User: I have a 70-residue minibinder for a Bacillales transcriptional regulator with an XRE-family HTH domain.

Target sequence: MEIHQRIRSYIQDNGMKFNYVAEKSGINTKRFYRLMNGESPISLEEYEKICTGLNVDPGYFFQEKFLVSKKLSVKSA

Starting design: NNLLELSEEELQIAAFYVIIFVRRKLKDGLSKKKEELIKKYAEEFKEELRNNPELIFNMKEKAEEVLKKV

In silico complex, binder last:
Amino acid sequence: MEIHQRIRSYIQDNGMKFNYVAEKSGINTKRFYRLMNGESPISLEEYEKICTGLNVDPGYFFQEKFLVSKKLSVKSA
Amino acid sequence: NNLLELSEEELQIAAFYVIIFVRRKLKDGLSKKKEELIKKYAEEFKEELRNNPELIFNMKEKAEEVLKKV
Repeated sequence: MEIHQRIRSYIQDNGMKFNYVAEKSGINTKRFYRLMNGESPISLEEYEKICTGLNVDPGYFFQEKFLVSKKLSVKSA
Repeated sequence: NNLLELSEEELQIAAFYVIIFVRRKLKDGLSKKKEELIKKYAEEFKEELRNNPELIFNMKEKAEEVLKKV
């Protein structure tokens, strides 16, 4: 699961709007949509801003639940 | 057969995690010298992750270790 997909899933699963999260993160809304769609890489500064805006620890998106598909994919091959 | 592989993006963010964790804990105690040391330890962690990707699940423990060193 790509990092932008992990973040997008968190936002959607919590019923948040992208415009709201962009505002909370201090990121331009059009830029934020591009980041969530994987159209541009997320910078380190943007990653920190997004985690702050979501009120989650920066390590949240590196929990095993987000990396399990990488492990399971390797095992099923 | 490596069960877990980390991208360069993931490696960079993991090193950055260590930096922001320690910065946030130090707050007013952060100095230029401490910031340089934190970056050094974060770079070391990134290299450790290249060789042992499973350490990604221990990022907080690593960041706590770095905090004690600075």

How does the design sit on the target?

Reply: The structures and outcomes here all come from a predictive model, so real binding may differ. Along binder helix 1, E9, E10 and I13 lie against target I3, F16 against L44 and E48, and Y17 against P58 and G59. Binder E10 forms salt bridges with target R6 and K70, as binder R24 does with E48. From helix 3, I56, F57 and M59 cover a patch around target F62 and L67, while the binder's N-terminal loop meets target K70. This design is our first reference, and any variant that outranks the reference replaces it.

User: What does F to Y at position 57 do?

Reply: Binder F57, in helix 3, rests against target E64, L67 and K71. The variant ranks about level with the reference, so F stays. Y57 keeps E64 and L67 but leaves K71, suggesting that either aromatic ring serves here.

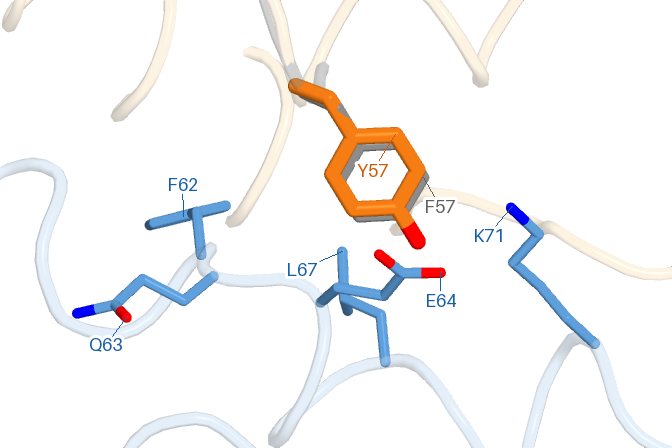
F to Y at position 57, with the old side chain gray, the new one orange and target residues, including E64, L67 and K71, blue. Each close-up shows one of several predicted models, with close polar atoms joined by dashes; some don't hold up in repeat predictions, and the text doesn't count them.

User: And F to V at position 16?

Reply: Binder F16 reaches from helix 1 to target L44 and E48. Computed binding goes down sharply, and the substitution is dropped. The variant has no reliable placement on the target, so its contacts cannot be read. Valine is probably too small to cover the surface the ring buries.

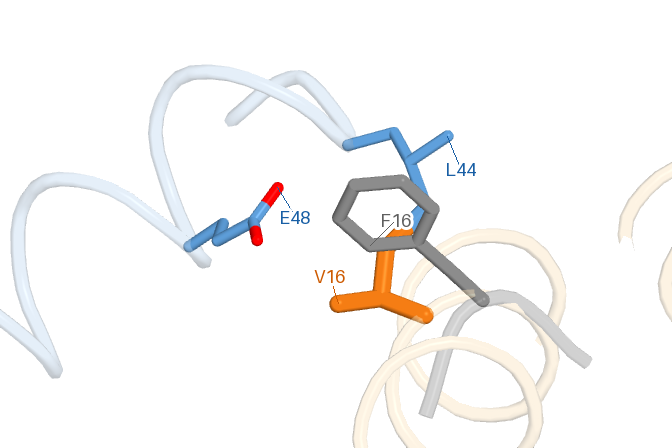
F to V at position 16, beside target L44 and E48.

User: What about E to D at position 10?

Reply: Besides pairing with target R6 and K70, binder E10 touches I3 and F62. This variant ranks far higher and becomes the reference. D10 retains only the R6 salt bridge and the F62 contact. The binder's N-terminal loop also shifts: L4 and E5 release target K70, N2 meets V68, L4 meets L67, and L3 makes a backbone hydrogen bond with S69. The shorter acid may hold R6 while letting that loop settle more favorably.

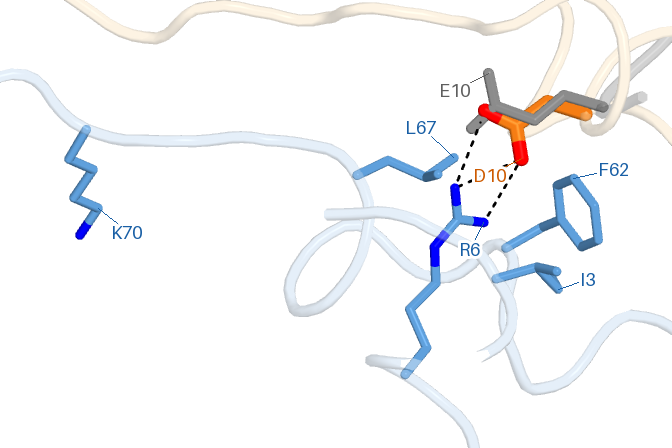
E to D at position 10, near target I3, R6, F62 and K70.

User: How does N to Q at position 1 fare?

Reply: Binder N1, at the tip of that loop, now shares a backbone hydrogen bond with target K71. The ranking hardly moves, and N stays. Q1 makes the same bond, as might be expected when similar polar side chains are exchanged at a main-chain contact.

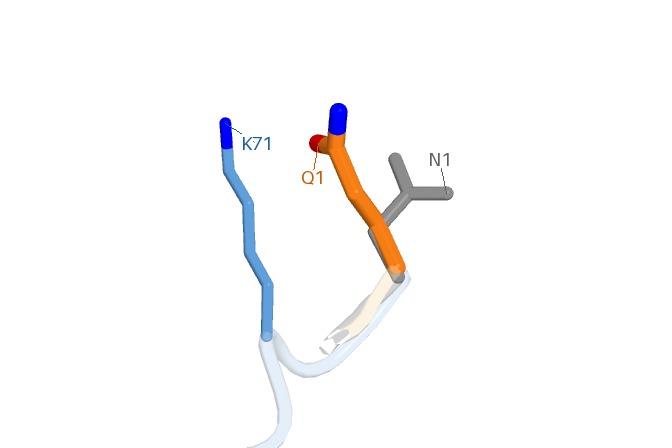
N to Q at position 1, with target K71.

User: What happens with E to L at position 9?

Reply: Binder E9, early in helix 1, leans on target I3. Computed binding is essentially unchanged, so the reference stands. L9 also touches I3, and making this contact more hydrophobic apparently adds little.

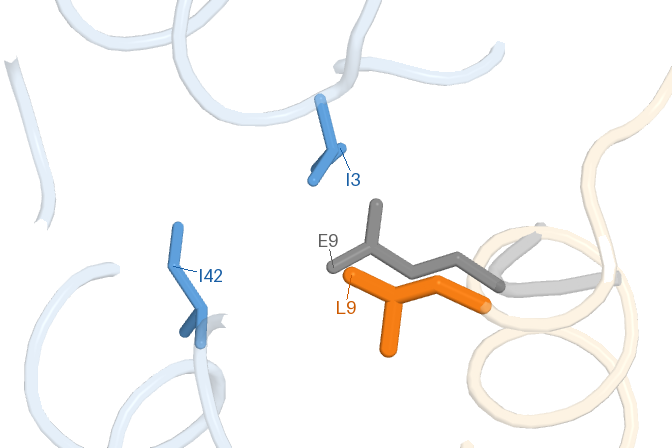
E to L at position 9, alongside target I3 and I42.

User: And E to F at position 9?

Reply: The comparison is again with binder E9 against target I3. This variant ranks lower and is set aside. F9 reaches target I42 and L44 as well as I3, so touching more residues does not ensure a better design. The rigid ring may fit less comfortably than flexible glutamate or leucine.

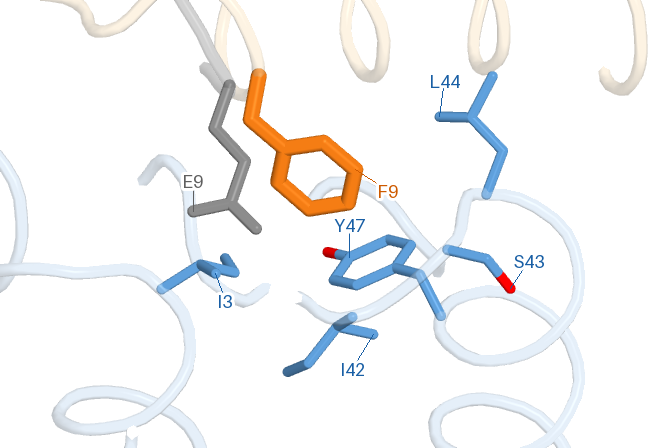
E to F at position 9, among target I3, I42 and L44.

User: What about Q to I at position 12 together with F to W at position 16?

Reply: In helix 1, binder Q12 only grazes target L44, while F16 lies on L44 and E48. The pair ranks much like the reference and is not kept. I12 settles against L44, and W16 extends to target Y47 and P58 too, but binder L4 and L6 lose target V68 and L67, respectively. Gains and losses may cancel. A large aromatic at 16 seems acceptable, though neither substitution is seen alone.

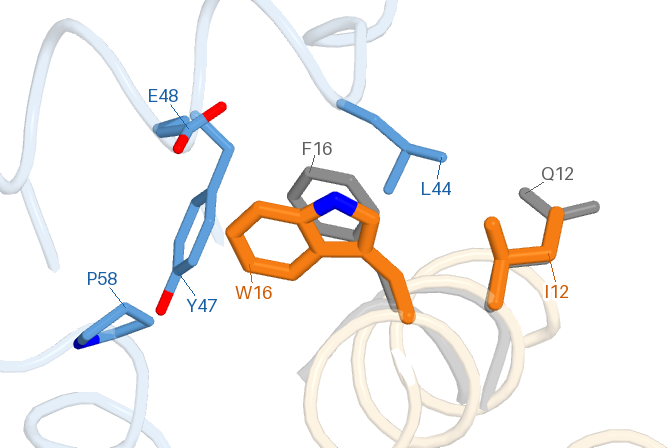
F to W at position 16 and Q to I at position 12, with target L44, Y47, E48 and P58.

User: How about I to V at position 20?

Reply: In the reference, binder I20 in helix 1 contacts target P58. The variant is a poorer predicted binder, so I20 remains. V20 merely brushes target E48, and binder L6 loses target L67. Valine, a carbon shorter, probably cannot reach across to P58.

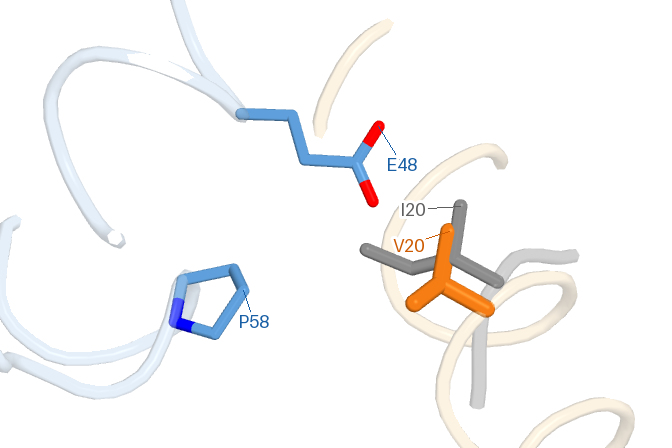
I to V at position 20, near target E48 and P58.

User: What does N to I at position 1 do?

Reply: Binder N1 has its backbone hydrogen bond to target K71. Computed binding goes down, and N is retained. I1 lacks that bond and only skims target S69, K70 and K71. Since glutamine preserves the bond, the branched, nonpolar side chain may disfavor the loop shape it requires.

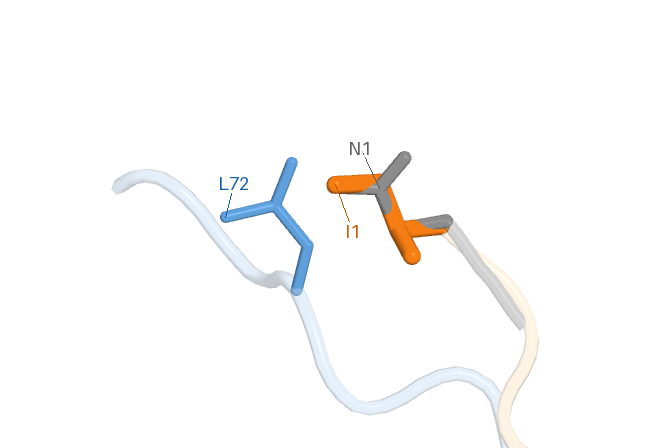
N to I at position 1, with target L72.

User: And I to H at position 13?

Reply: Binder I13, in helix 1, sits among target I3, Y47 and F62. The variant ranks better, so H13 joins D10 in the reference. Histidine touches the same residues, and the differences appear nearby. Binder S7 gains a hydrogen bond to target E2, and binder E9 to the backbone of I3, although E9 also nears the like charge of E2. Binder L4, L6 and D10 lose their packing against target V68, L67 and F62, respectively. The benefit may come from a reseating of the start of helix 1.

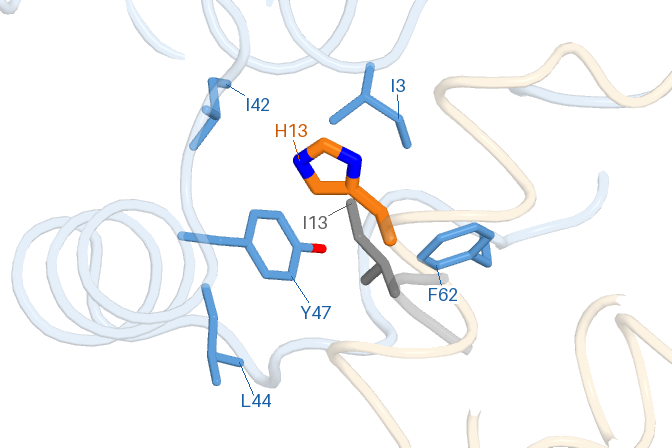
I to H at position 13, among target I3, Y47 and F62.

User: What happens with M to F at position 59?

Reply: Binder M59, in helix 3, lies against target F62. The substitution ranks worse and is left out. F59 touches both G59 and F62, while the binder's loop trades target L67 for K70, and binder D10 comes close to the negative target E2. The stiffer side chain may nudge the binder into a less favorable position.

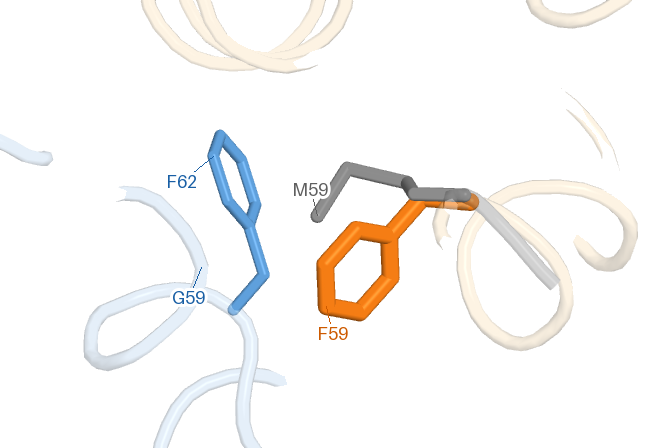
M to F at position 59, beside target G59 and F62.

User: What about L to K at position 3 with I to A at position 56?

Reply: Binder L3, in the loop, shares a backbone hydrogen bond with target S69, and I56, in helix 3, covers target F62 and L67. Together the substitutions make a poorer predicted binder, and neither is kept. K3 finds no lasting partner, and A56 scarcely reaches L67. Lost hydrophobic packing, a loosened loop or both could be responsible.

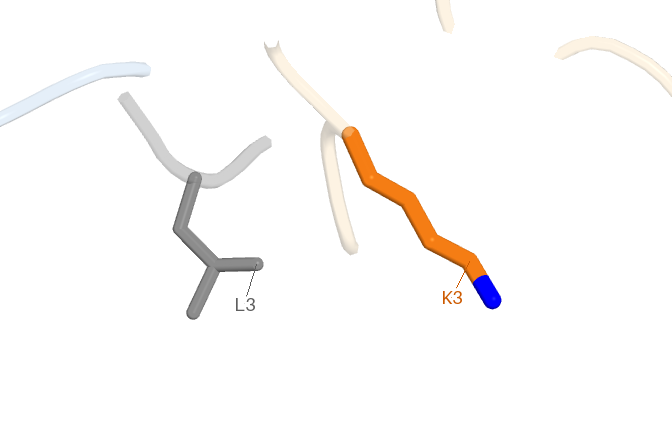
L to K at position 3, with the old binder laid onto the new pose and no target residue near enough to draw.

User: And D to L at position 10 with F to I at position 57?

Reply: Binder D10 pairs with target R6, and F57 rests on target E64 and L67. This variant ranks lower, leaving the reference as it is. L10 touches target I3 but cannot form the salt bridge, and I57 makes no consistent contact. Binder E9 and R24 pick up target H4 and P58, while L4 loses L67. Removing either the charge pair or the ring could plausibly explain the drop.

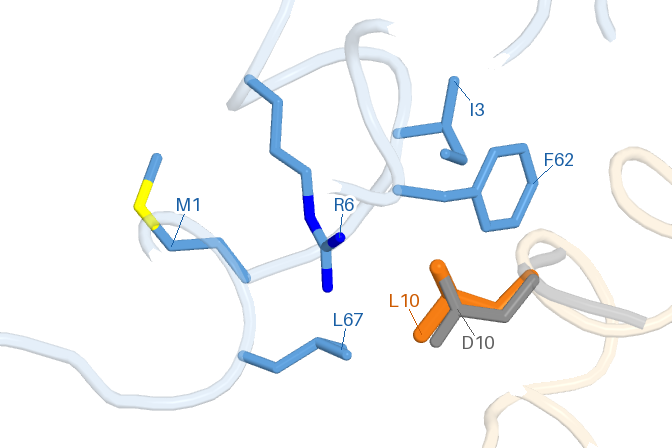
D to L at position 10, near target I3, R6 and F62.

User: How does H to G at position 13 with R to F at position 23 fare?

Reply: Binder H13 contacts target I3, Y47 and F62, whereas R23, further along helix 1, only grazes L44. Computed binding goes up, and both substitutions enter the reference. G13 has just faint contact with I3 and F62, as does F23 with L44. Elsewhere, binder E9 gains target H4, F16 gains I42 and F57 gains V68, while A14 loses F62. Removing the side chain at 13 might let the helix settle differently, but the contacts at the substituted positions do not explain the gain, and neither substitution can take the credit alone.

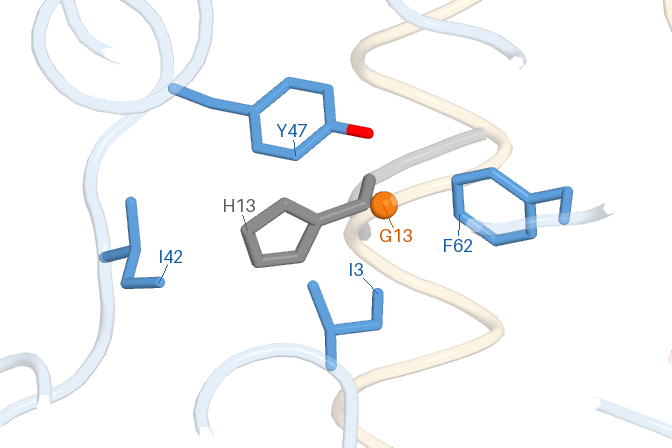
H to G at position 13, with target I3, I42, Y47 and F62.

User: What does I to R at position 20 do?

Reply: Binder I20 now nestles among target L44, E48 and P58. The variant ranks far worse and is discarded. No dependable bound arrangement emerges for it. Despite the nearby E48, a long, charged side chain probably fits poorly in this largely nonpolar spot, where the valine result also suggests that size matters.

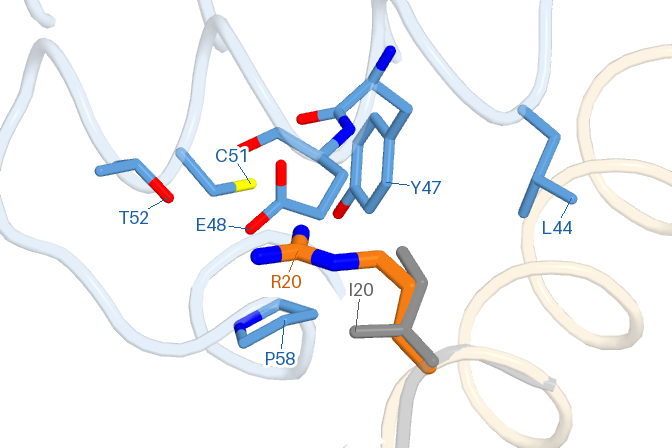
I to R at position 20, with the variant laid onto the earlier design's pose near target L44, E48 and P58.

User: And N to Q at position 1 with D to T at position 10?

Reply: In this reference, binder N1 lightly touches target S73, and D10 holds its salt bridge to R6. The pair ranks lower and is not adopted. Q1 lies against target K71, T10 hydrogen bonds to R6 and touches F62, and binder F57 loses target V68. Trading a salt bridge for a neutral hydrogen bond is the likelier cause, since Q1 alone makes little difference, although that comparison uses an earlier reference.

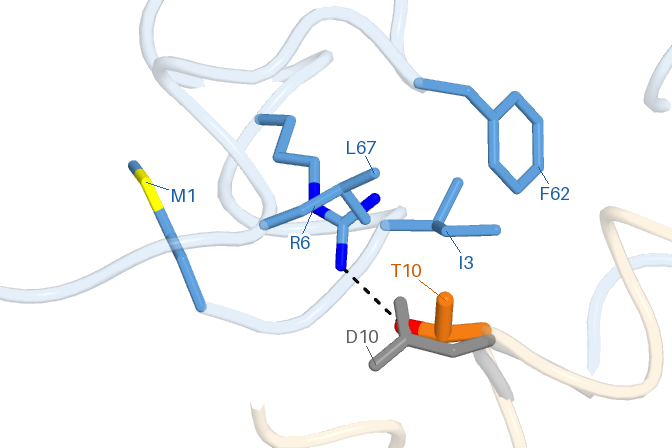
D to T at position 10, near target I3, R6 and F62.

User: Which design is best overall?

Reply: It is the one carrying E to D at position 10, I to G at position 13 (by way of H) and R to F at position 23. It ranks far higher than the starting design, and its interface is predicted with confidence.

Final design: NNLLELSEEDLQGAAFYVIIFVFRKLKDGLSKKKEELIKKYAEEFKEELRNNPELIFNMKEKAEEVLKKV

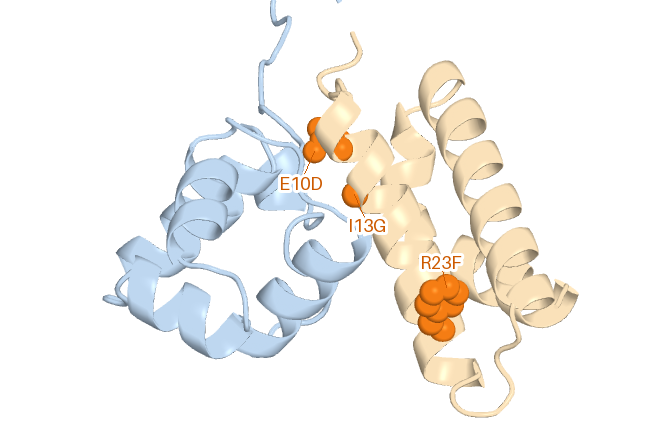
The whole final complex, with the target pale blue, the binder pale orange and the side chains that differ from the start as orange spheres.

User: So what does this target want from a binder?

Reply: The predictions favor a helix with a hydrophobic middle and polar contacts toward each end. At one end, a short acid at binder position 10 pairs with target R6, while binder S7 and E9 hydrogen bond to the target stretch from E2 to H4. At the other, binder R24 engages target E48 and T52. In between, the favored residues are a large aromatic at 16, against target L44 and Y47, and isoleucine at 20, against L44 and P58. Binder Y17 and I19 add packing, though they, like S7 and R24, are never varied. Position 13 does not appear to need a bulky hydrophobic side chain.

Around target F62 and L67, the predictions favor keeping binder I56, an aromatic at 57 and flexible M59, with L4 contributing from the loop. The case for 56 and 57 rests largely on paired substitutions.

The clearest things to avoid are a small side chain like valine at 16 and arginine at 20. Computed binding also goes down with valine at 20, phenylalanine at 9 or 59, isoleucine at 1, and the pairs that remove the negative charge at 10.